# A helical minibinder against a bacterial DNA methyltransferase

The surface covered by the binder was built from loops and short stretches of helix, with small polar groups and exposed backbone beside leucine, isoleucine and proline side chains. It belonged to a bacterial methylated-DNA--[protein]-cysteine S-methyltransferase. All structures and binding outcomes here were computed, not measured.

Target sequence: MFYYNVFLTKSGYASLVSNGKAVIRFFLPMAKNNDMIKIIKKTFPDSVELNNSFFKETRELIKNYFKGMPISFNMPVEFLGVSDFVKQVLNITYLIPYGETRTYKWISDKIGSEDMSRAVGTALSKNPIPVIVPCHRVIQSNGEIGGYSYGLKWKIKLLKLEKIFK

Starting binder sequence: MEELIEEIEQARRNPRLRPMGDRSLAIARRYADDPEKAVTLIIADSQASLERARRDPDGMQQAFDIQSFLMFAYEYRHNLERAAQ

The predicted pose of the binder on its target:
């Protein structure tokens, strides 16, 4: 059973989806509540709205993050339908602290002895839980931003919010 | 409470978790009659430990180990809430 909660942030309406034990999806803010509900129902058609203590705690952290507060996320997450390599990449990414960046090569080095930076980038593009699992904090070794599956405007916005970029 | 203490003892056998595990055990003993309060305090202490490990250049394995313990603690708290419903 999947559960969702939609809530207003300073950047618009965002939502969380959970399986009851872990966050499985975060949808980045958008302008209209009804558009958020449509995407949730398209992606999770049998999901039901829930407002329990887990969602209350997690959404308050997200609201404060979008206010510019230095939030450390550590709640349970679960990556459904992805390879073990993708899980490894996302689990390492989850540990990158607020306000810091790491490189694709840094993640590659933590996984193994061979350079897998391109594969790391592909794995990051599969992150269903942006912000909480901070794929926006992964940049190129030369300091350039790199790609972002949710759009470069969002990556730049999140990096500016954290005061990494000015 | 038995499940919580058992997991804490498992954490204490891991050298990277021993200091956190010692503090968690002390909390569990002090609040033995209030498991929800015990696990809430243990979560807060473990979160602080995780943040320190995340910022330590050599702390990645410790951070993974702490995160694994936190996942148990969150699940334990969730199960207490369900049992109370």
């Amino acid at each position: 059973m999947f559960y969702y909660n939609v809530f207003l942030t300073k950047s618009g309406y965002a939502s969380l989806v959970s399986n009851g034990k872990a966050v499985i999806r975060f949808f980045l803010p958008m302008a209209k509540n009804n558009d958020m509900i449509k995407i949730i129902k398209k992606t999770f058609p049998d999901s039901v709205e829930l407002n329990n203590s887990f969602f209350k705690e997690t959404r308050e952290l997200i609201k404060n993050y979008f206010k510019g507060m230095p939030i450390s996320f550590n709640m349970p997450v679960e990556f459904l339908g992805v390879s073990d390599f993708v899980k490894q990449v996302l689990n390492i990414t989850y540990l990158i602290p607020y306000g810091e960046t790491r490189t694709y090569k840094w993640i590659s080095d933590k996984i193994g002895s061979e350079d897998m930076s391109r594969a790391v980038g592909t794995a990051l593009s599969k992150n269903p839980i942006p912000v909480i699992v901070p794929c926006h904090r992964v940049i190129q070794s030369n300091g350039e931003i790199g790609g972002y599956s949710y759009g470069l405007k969002w990556k730049i916005k999140l990096l500016k919010l954290e005061k990494i970029f000015k | 409470m038995e499940e919580l203490i058992e997991e804490i003892e498992q954490a204490r056998r891991n050298p990277r978790l021993r200091p956190m595990g010692d503090r968690s055990l002390a909390i569990a003993r002090r609040y033995a009659d209030d498991p929800e309060k015990a696990v809430t305090l243990i979560i807060a202490d473990s979160q602080a430990s995780l943040e320190r490990a995340r910022r330590d250049p050599d702390g990645m394995q410790q951070a993974f180990d702490i995160q694994s313990f936190l996942m148990f603690a969150y699940e334990y708290r969730h199960n207490l809430e369900r049992a109370a419903q």

The 85-residue binder faced the target with its third and fourth helices. Each design was compared with the working design, the best so far. Mutations always refer to the binder.

## p.Phe64Met

Introducing p.Phe64Met left predicted binding about the same. In helix 4, Phe64 had rested against target Asn91, Ile92 and Leu95. Methionine reached only Leu95, but binder Met60 and Gln67 also closed on that leucine, perhaps compensating. The working design kept phenylalanine.

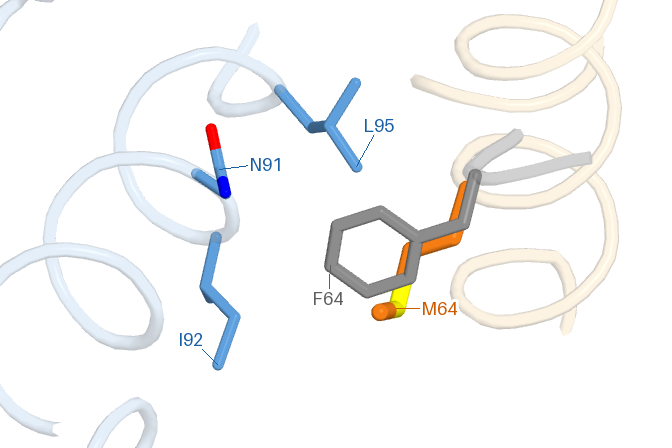
The p.Phe64Met site, with the old side chain gray, the new one orange, and target Asn91, Ile92 and Leu95 blue. The close-ups each come from a single predicted structure, whose polar contacts are dashed; the text follows the consensus of the predictions, so the two can differ.

## p.Glu51Tyr

Following p.Glu51Tyr, the binder was predicted to bind far more weakly. Glu51, in helix 3, had hydrogen-bonded to target Ser72. The variant could not be placed reliably, though a bulky, neutral ring was plausibly a poor substitute for the carboxylate.

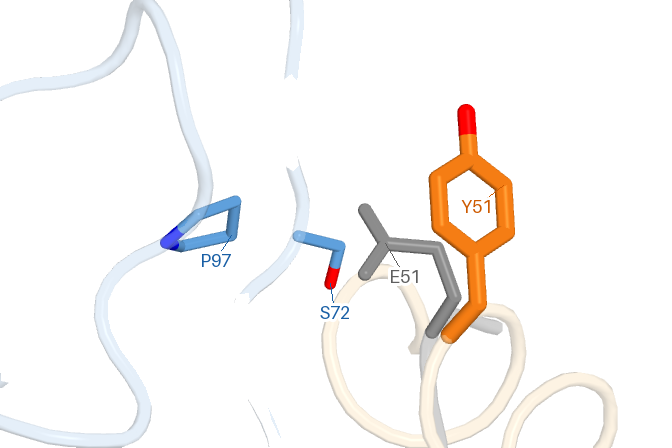
The p.Glu51Tyr mutation beside target Ser72 and Pro97.

## p.Arg54Glu/p.Tyr74Phe

Under p.Arg54Glu/p.Tyr74Phe, the modelled interaction was strongly disfavoured. Binder Arg54 had donated hydrogen bonds to the backbone of target Phe73 and Tyr94, which glutamate cannot do. Phenylalanine lacked the hydroxyl of binder Tyr74, a hydrogen-bond partner of target Asn74. No dependable complex emerged, and either loss could have mattered.

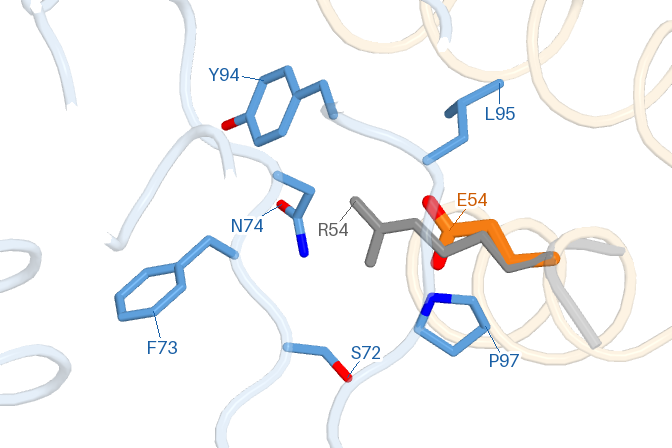
The p.Arg54Glu variant overlaid on the earlier pose, near target Phe73, Tyr94 and Leu95.

## p.Ser24Val/p.Arg55His

The p.Ser24Val/p.Arg55His design was predicted to be a worse binder. Position 24, in helix 2, made no lasting target contact with either side chain. In helix 3, His55 still touched target Pro97 but lost arginine's salt bridge to Glu100 and hydrogen bond to the Tyr98 backbone.

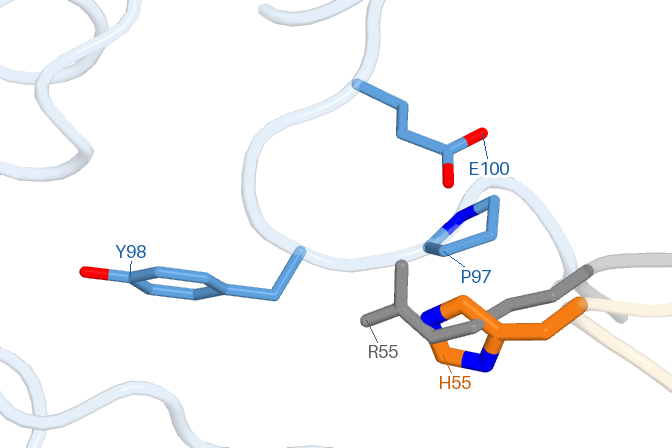
The p.Arg55His mutation with target Pro97, Tyr98 and Glu100.

## p.Met60Trp/p.Tyr74Val

When p.Met60Trp/p.Tyr74Val was introduced, predicted binding weakened sharply. Binder Met60 had lain against target Trp106 and Lys110, and Tyr74 against target Met75 and Pro76. Tryptophan may have crowded one site, or valine underfilled the other; the pose was too uncertain to tell.

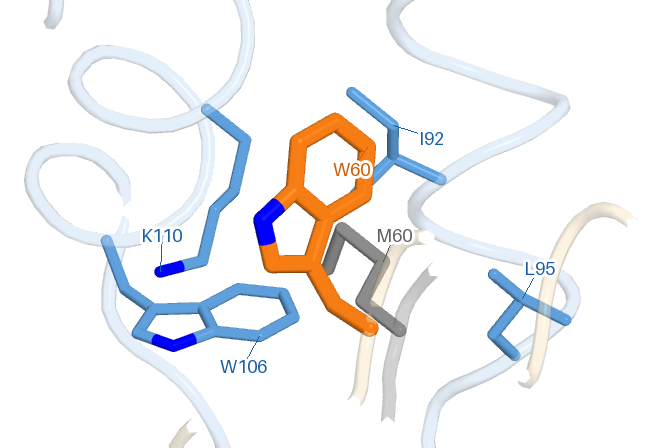
The p.Met60Trp mutation among target Ile92, Leu95, Trp106 and Lys110.

## p.Tyr74Asn/p.Arg77Tyr

Following p.Tyr74Asn/p.Arg77Tyr, computed binding was much weaker. Helix 4 gave up both the ring that covered target Met75 and Pro76 and the positive charge that paired with target Glu57. No credible binding geometry remained.

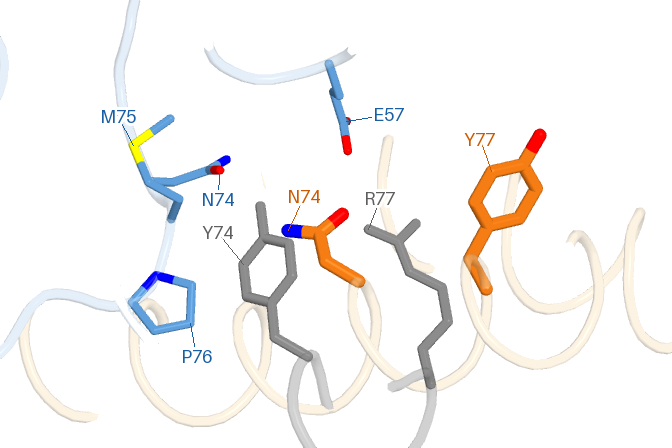
The p.Tyr74Asn/p.Arg77Tyr pair facing target Glu57, Asn74, Met75 and Pro76.

## p.Arg55His

Under p.Arg55His alone, the predicted interaction was disfavoured. Histidine, shorter and mostly uncharged, again kept target Pro97 while losing Tyr98 and Glu100. This mutation was therefore enough to account for the decline seen when p.Ser24Val accompanied it.

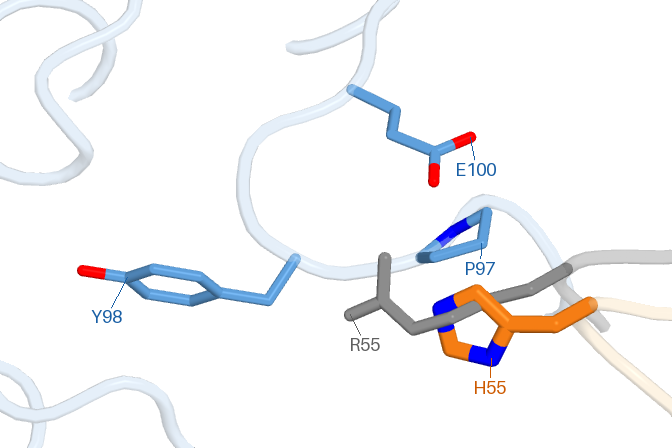
The p.Arg55His side chains near target Pro97, Tyr98 and Glu100.

## p.Leu70Arg/p.Arg77Tyr

The p.Leu70Arg/p.Arg77Tyr design was modelled as a far worse binder. A long, charged chain replaced the leucine lying against target Asn74, and the partner of target Glu57 was again removed. With no trustworthy pose, the effects could not be separated.

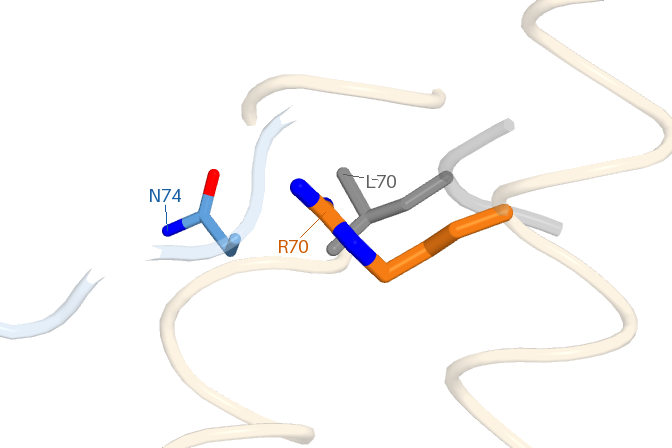
The p.Leu70Arg mutation next to target Asn74.

## p.Leu70His/p.Tyr74Leu

Introducing p.Leu70His/p.Tyr74Leu greatly weakened predicted binding. Both original residues had met target Asn74 from successive turns of helix 4. Histidine made position 70 more polar, while leucine left position 74 without a ring or hydrogen-bonding group. The complex could not be modelled convincingly.

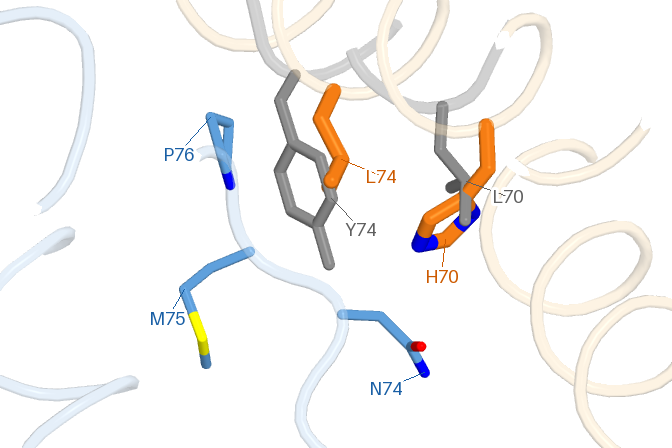
The p.Leu70His/p.Tyr74Leu pair beside target Asn74, Met75 and Pro76.

## p.Arg55Tyr/p.Glu81Asp

Following p.Arg55Tyr/p.Glu81Asp, the binder was expected to bind far more weakly. Tyrosine could not reproduce the salt bridge to target Glu100, and aspartate shortened the side chain that had hydrogen-bonded to target Ser53. Both explanations remained tentative, since the variant had no reliable placement.

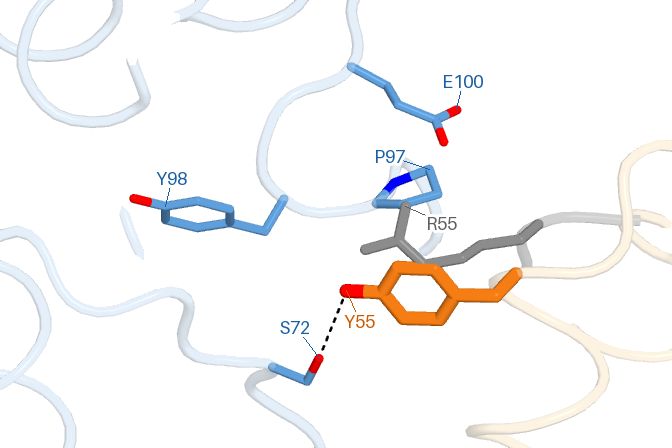
The p.Arg55Tyr mutation with target Ser72, Pro97, Tyr98 and Glu100.

## p.Tyr74Asp

Under p.Tyr74Asp, the computed interaction was heavily disfavoured. This single change sufficed to leave the pose unresolved. A short, charged side chain presumably could neither cover target Met75 and Pro76 nor reproduce tyrosine's hydrogen bond to target Asn74.

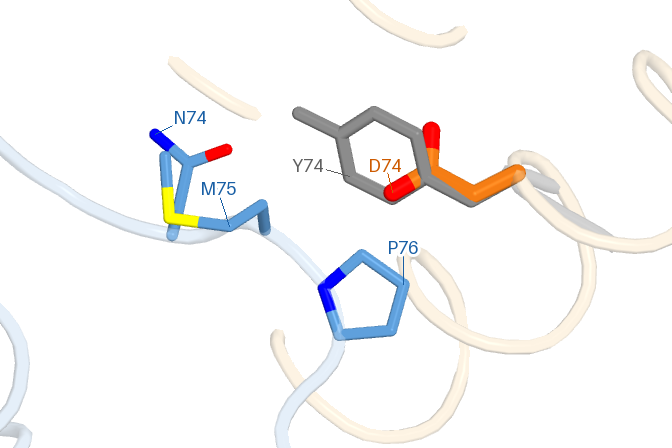
The p.Tyr74Asp variant superimposed on the earlier pose, by target Asn74, Met75 and Pro76.

## p.Arg54Lys

The p.Arg54Lys design was predicted to be a worse binder. Lysine kept the charge and the contact with target Leu95, but lost the backbone hydrogen bonds to Phe73 and Tyr94. The site apparently needed arginine's broad guanidinium group, which can bridge separate carbonyls.

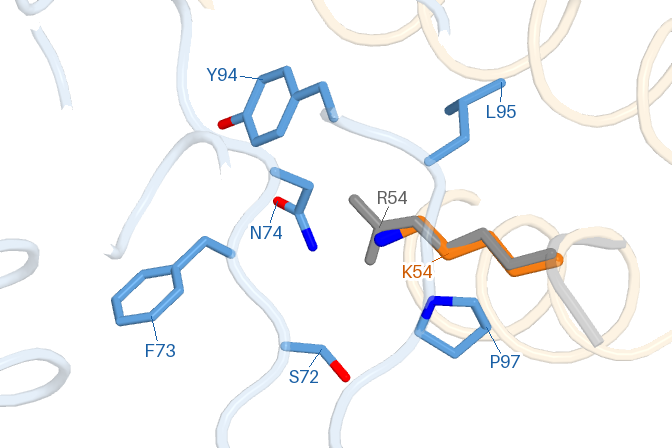
The p.Arg54Lys mutation near target Phe73, Tyr94 and Leu95.

## p.Arg54Phe/p.Arg55Lys

When p.Arg54Phe/p.Arg55Lys was introduced, predicted binding fell steeply. Phenylalanine offered no donors to the target backbone, although lysine could in principle still pair with target Glu100. The model gave no firm arrangement in which to apportion the loss.

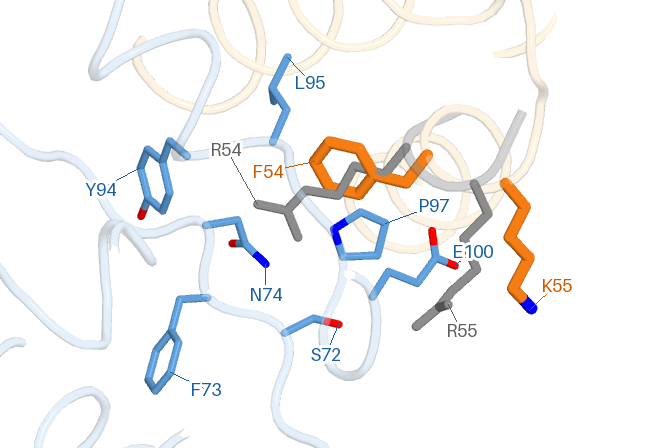
The p.Arg54Phe/p.Arg55Lys variant laid over the earlier pose, with target Phe73, Tyr94, Pro97 and Glu100.

## p.Arg77Val

Following p.Arg77Val, modelled binding was far weaker. Valine had neither the length nor the charge to pair with target Glu57, and the binder lost any well-defined position. Together with the tyrosine substitutions here, this suggested that the salt bridge was an anchor.

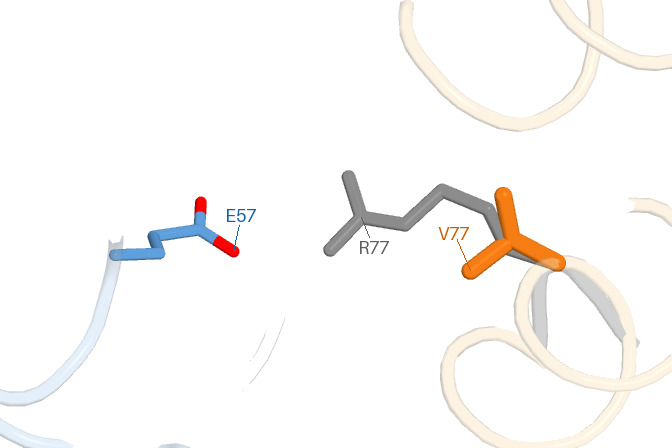
The p.Arg77Val variant placed on the earlier pose, opposite target Glu57.

## p.Glu51Asp

Under p.Glu51Asp, the predicted interaction was favoured, and this became the working design. The shorter acid kept the hydrogen bond to target Ser72. Binder Arg54 gained one to target Asn74, though it also approached the like-charged target Arg137. Binder Gln47 and Gln67 lost their hydrogen bonds to that asparagine, and Met60 traded target Trp106 for Leu95. A subtle reseating may have helped, but these mixed changes did not clearly explain the gain.

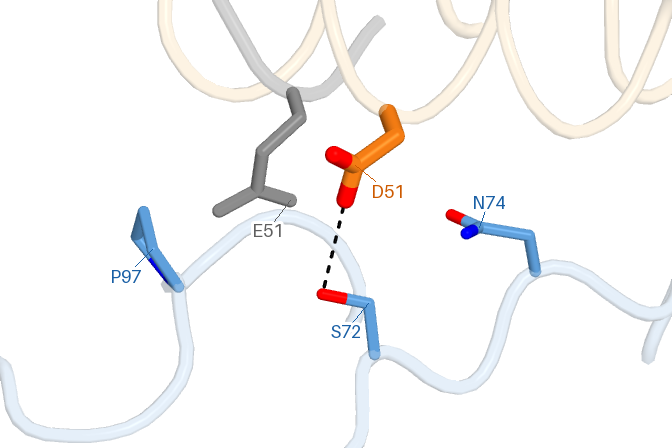
The p.Glu51Asp mutation beside target Ser72, Asn74 and Pro97.

## p.Arg55His/p.Arg82Leu

The p.Arg55His/p.Arg82Leu design was predicted to be a better binder and was carried forward. In the Asp51 background, Arg55 had no persistent target contact, so histidine now had no salt bridge to forfeit and added contact with target Pro97. Position 82 only grazed target Tyr3, before and after. Binder His78 gained hydrogen bonds to target Tyr3 and Asn52, and Arg54 no longer lay near target Arg137. Neither mutation could be credited alone.

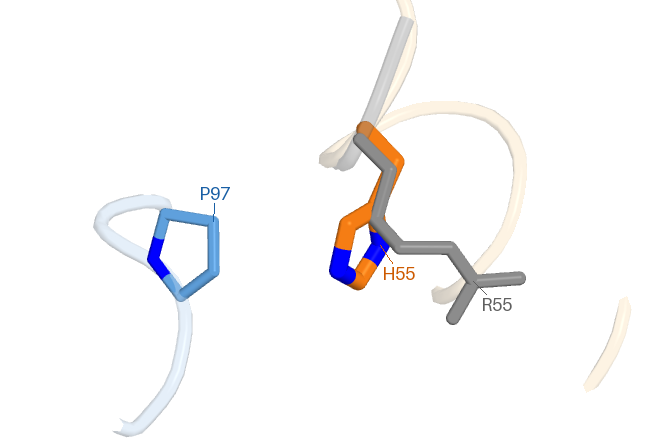
The p.Arg55His mutation against target Pro97.

## p.Gln67His/p.Met71Lys

Introducing p.Gln67His/p.Met71Lys improved predicted binding, and both mutations joined the working design. By then, Gln67 touched target Pro76 and Tyr94 and hydrogen-bonded to the Val77 backbone. Histidine preserved all this and also leaned on Val77. Lys71 retained only Pro76, giving up methionine's contacts with target Lys21, Ala22 and Glu78. Binder Tyr74 regained target Met75, while His78 lost its hydrogen bond to Tyr3. A snugger fit of the histidine ring was one possible explanation, but it was not tested alone.

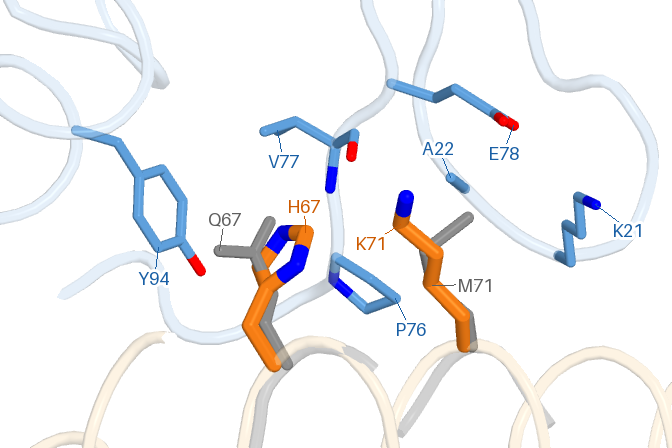
The p.Gln67His/p.Met71Lys pair with target Lys21, Ala22, Pro76, Val77, Glu78 and Tyr94.

## p.Asp51Glu/p.His67Met

Following p.Asp51Glu/p.His67Met, the binder was predicted to bind about as strongly as before. Glu51 hydrogen-bonded to target Ser72 and Asn74. Met67 kept Pro76 and Tyr94 but lost Val77, whose backbone bonded to binder Lys71 instead. Gains and losses may have cancelled, and the working design was unchanged.

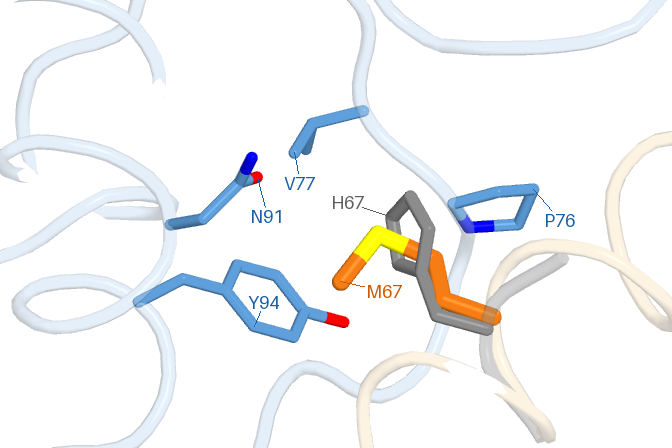
The p.His67Met mutation near target Pro76, Val77, Asn91 and Tyr94.

## What the target asked of a binder

The best design carried p.Glu51Asp/p.Arg55His/p.Gln67His/p.Met71Lys/p.Arg82Leu. Its interface was modelled with confidence, and its predicted binding was far better than at the start.

Final binder sequence: MEELIEEIEQARRNPRLRPMGDRSLAIARRYADDPEKAVTLIIADSQASLDRARHDPDGMQQAFDIHSFLKFAYEYRHNLELAAQ

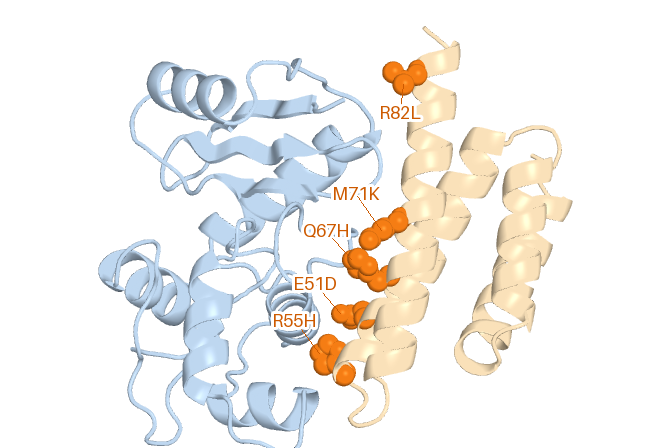
The final complex, with the target pale blue, the binder pale orange, and side chains that differ from the start as orange spheres.

The predictions favoured three anchors on the binder: Arg54 for the backbone of target Phe73 and Tyr94, Tyr74 over target Met75 and Pro76, and Arg77 opposite target Glu57. Position 51 suited an acid facing target Ser72, with aspartate preferred in the one direct comparison. Nonpolar residues at 60, 63 and 64 covered target Leu95, and position 64 accepted phenylalanine or methionine.

Other preferences depended on context. Arginine at 55 was favoured while it reached target Glu100; once that contact had lapsed, histidine on Pro97 was part of an improved design. His67 with Lys71 suited the surface around target Pro76 and Val77.

The predictions argued against tyrosine at 51 and against replacing any anchor, even with lysine at 54. Substitutions at 60, 70 and 81 also fared poorly, but only in combination, so their own tolerance remained unknown.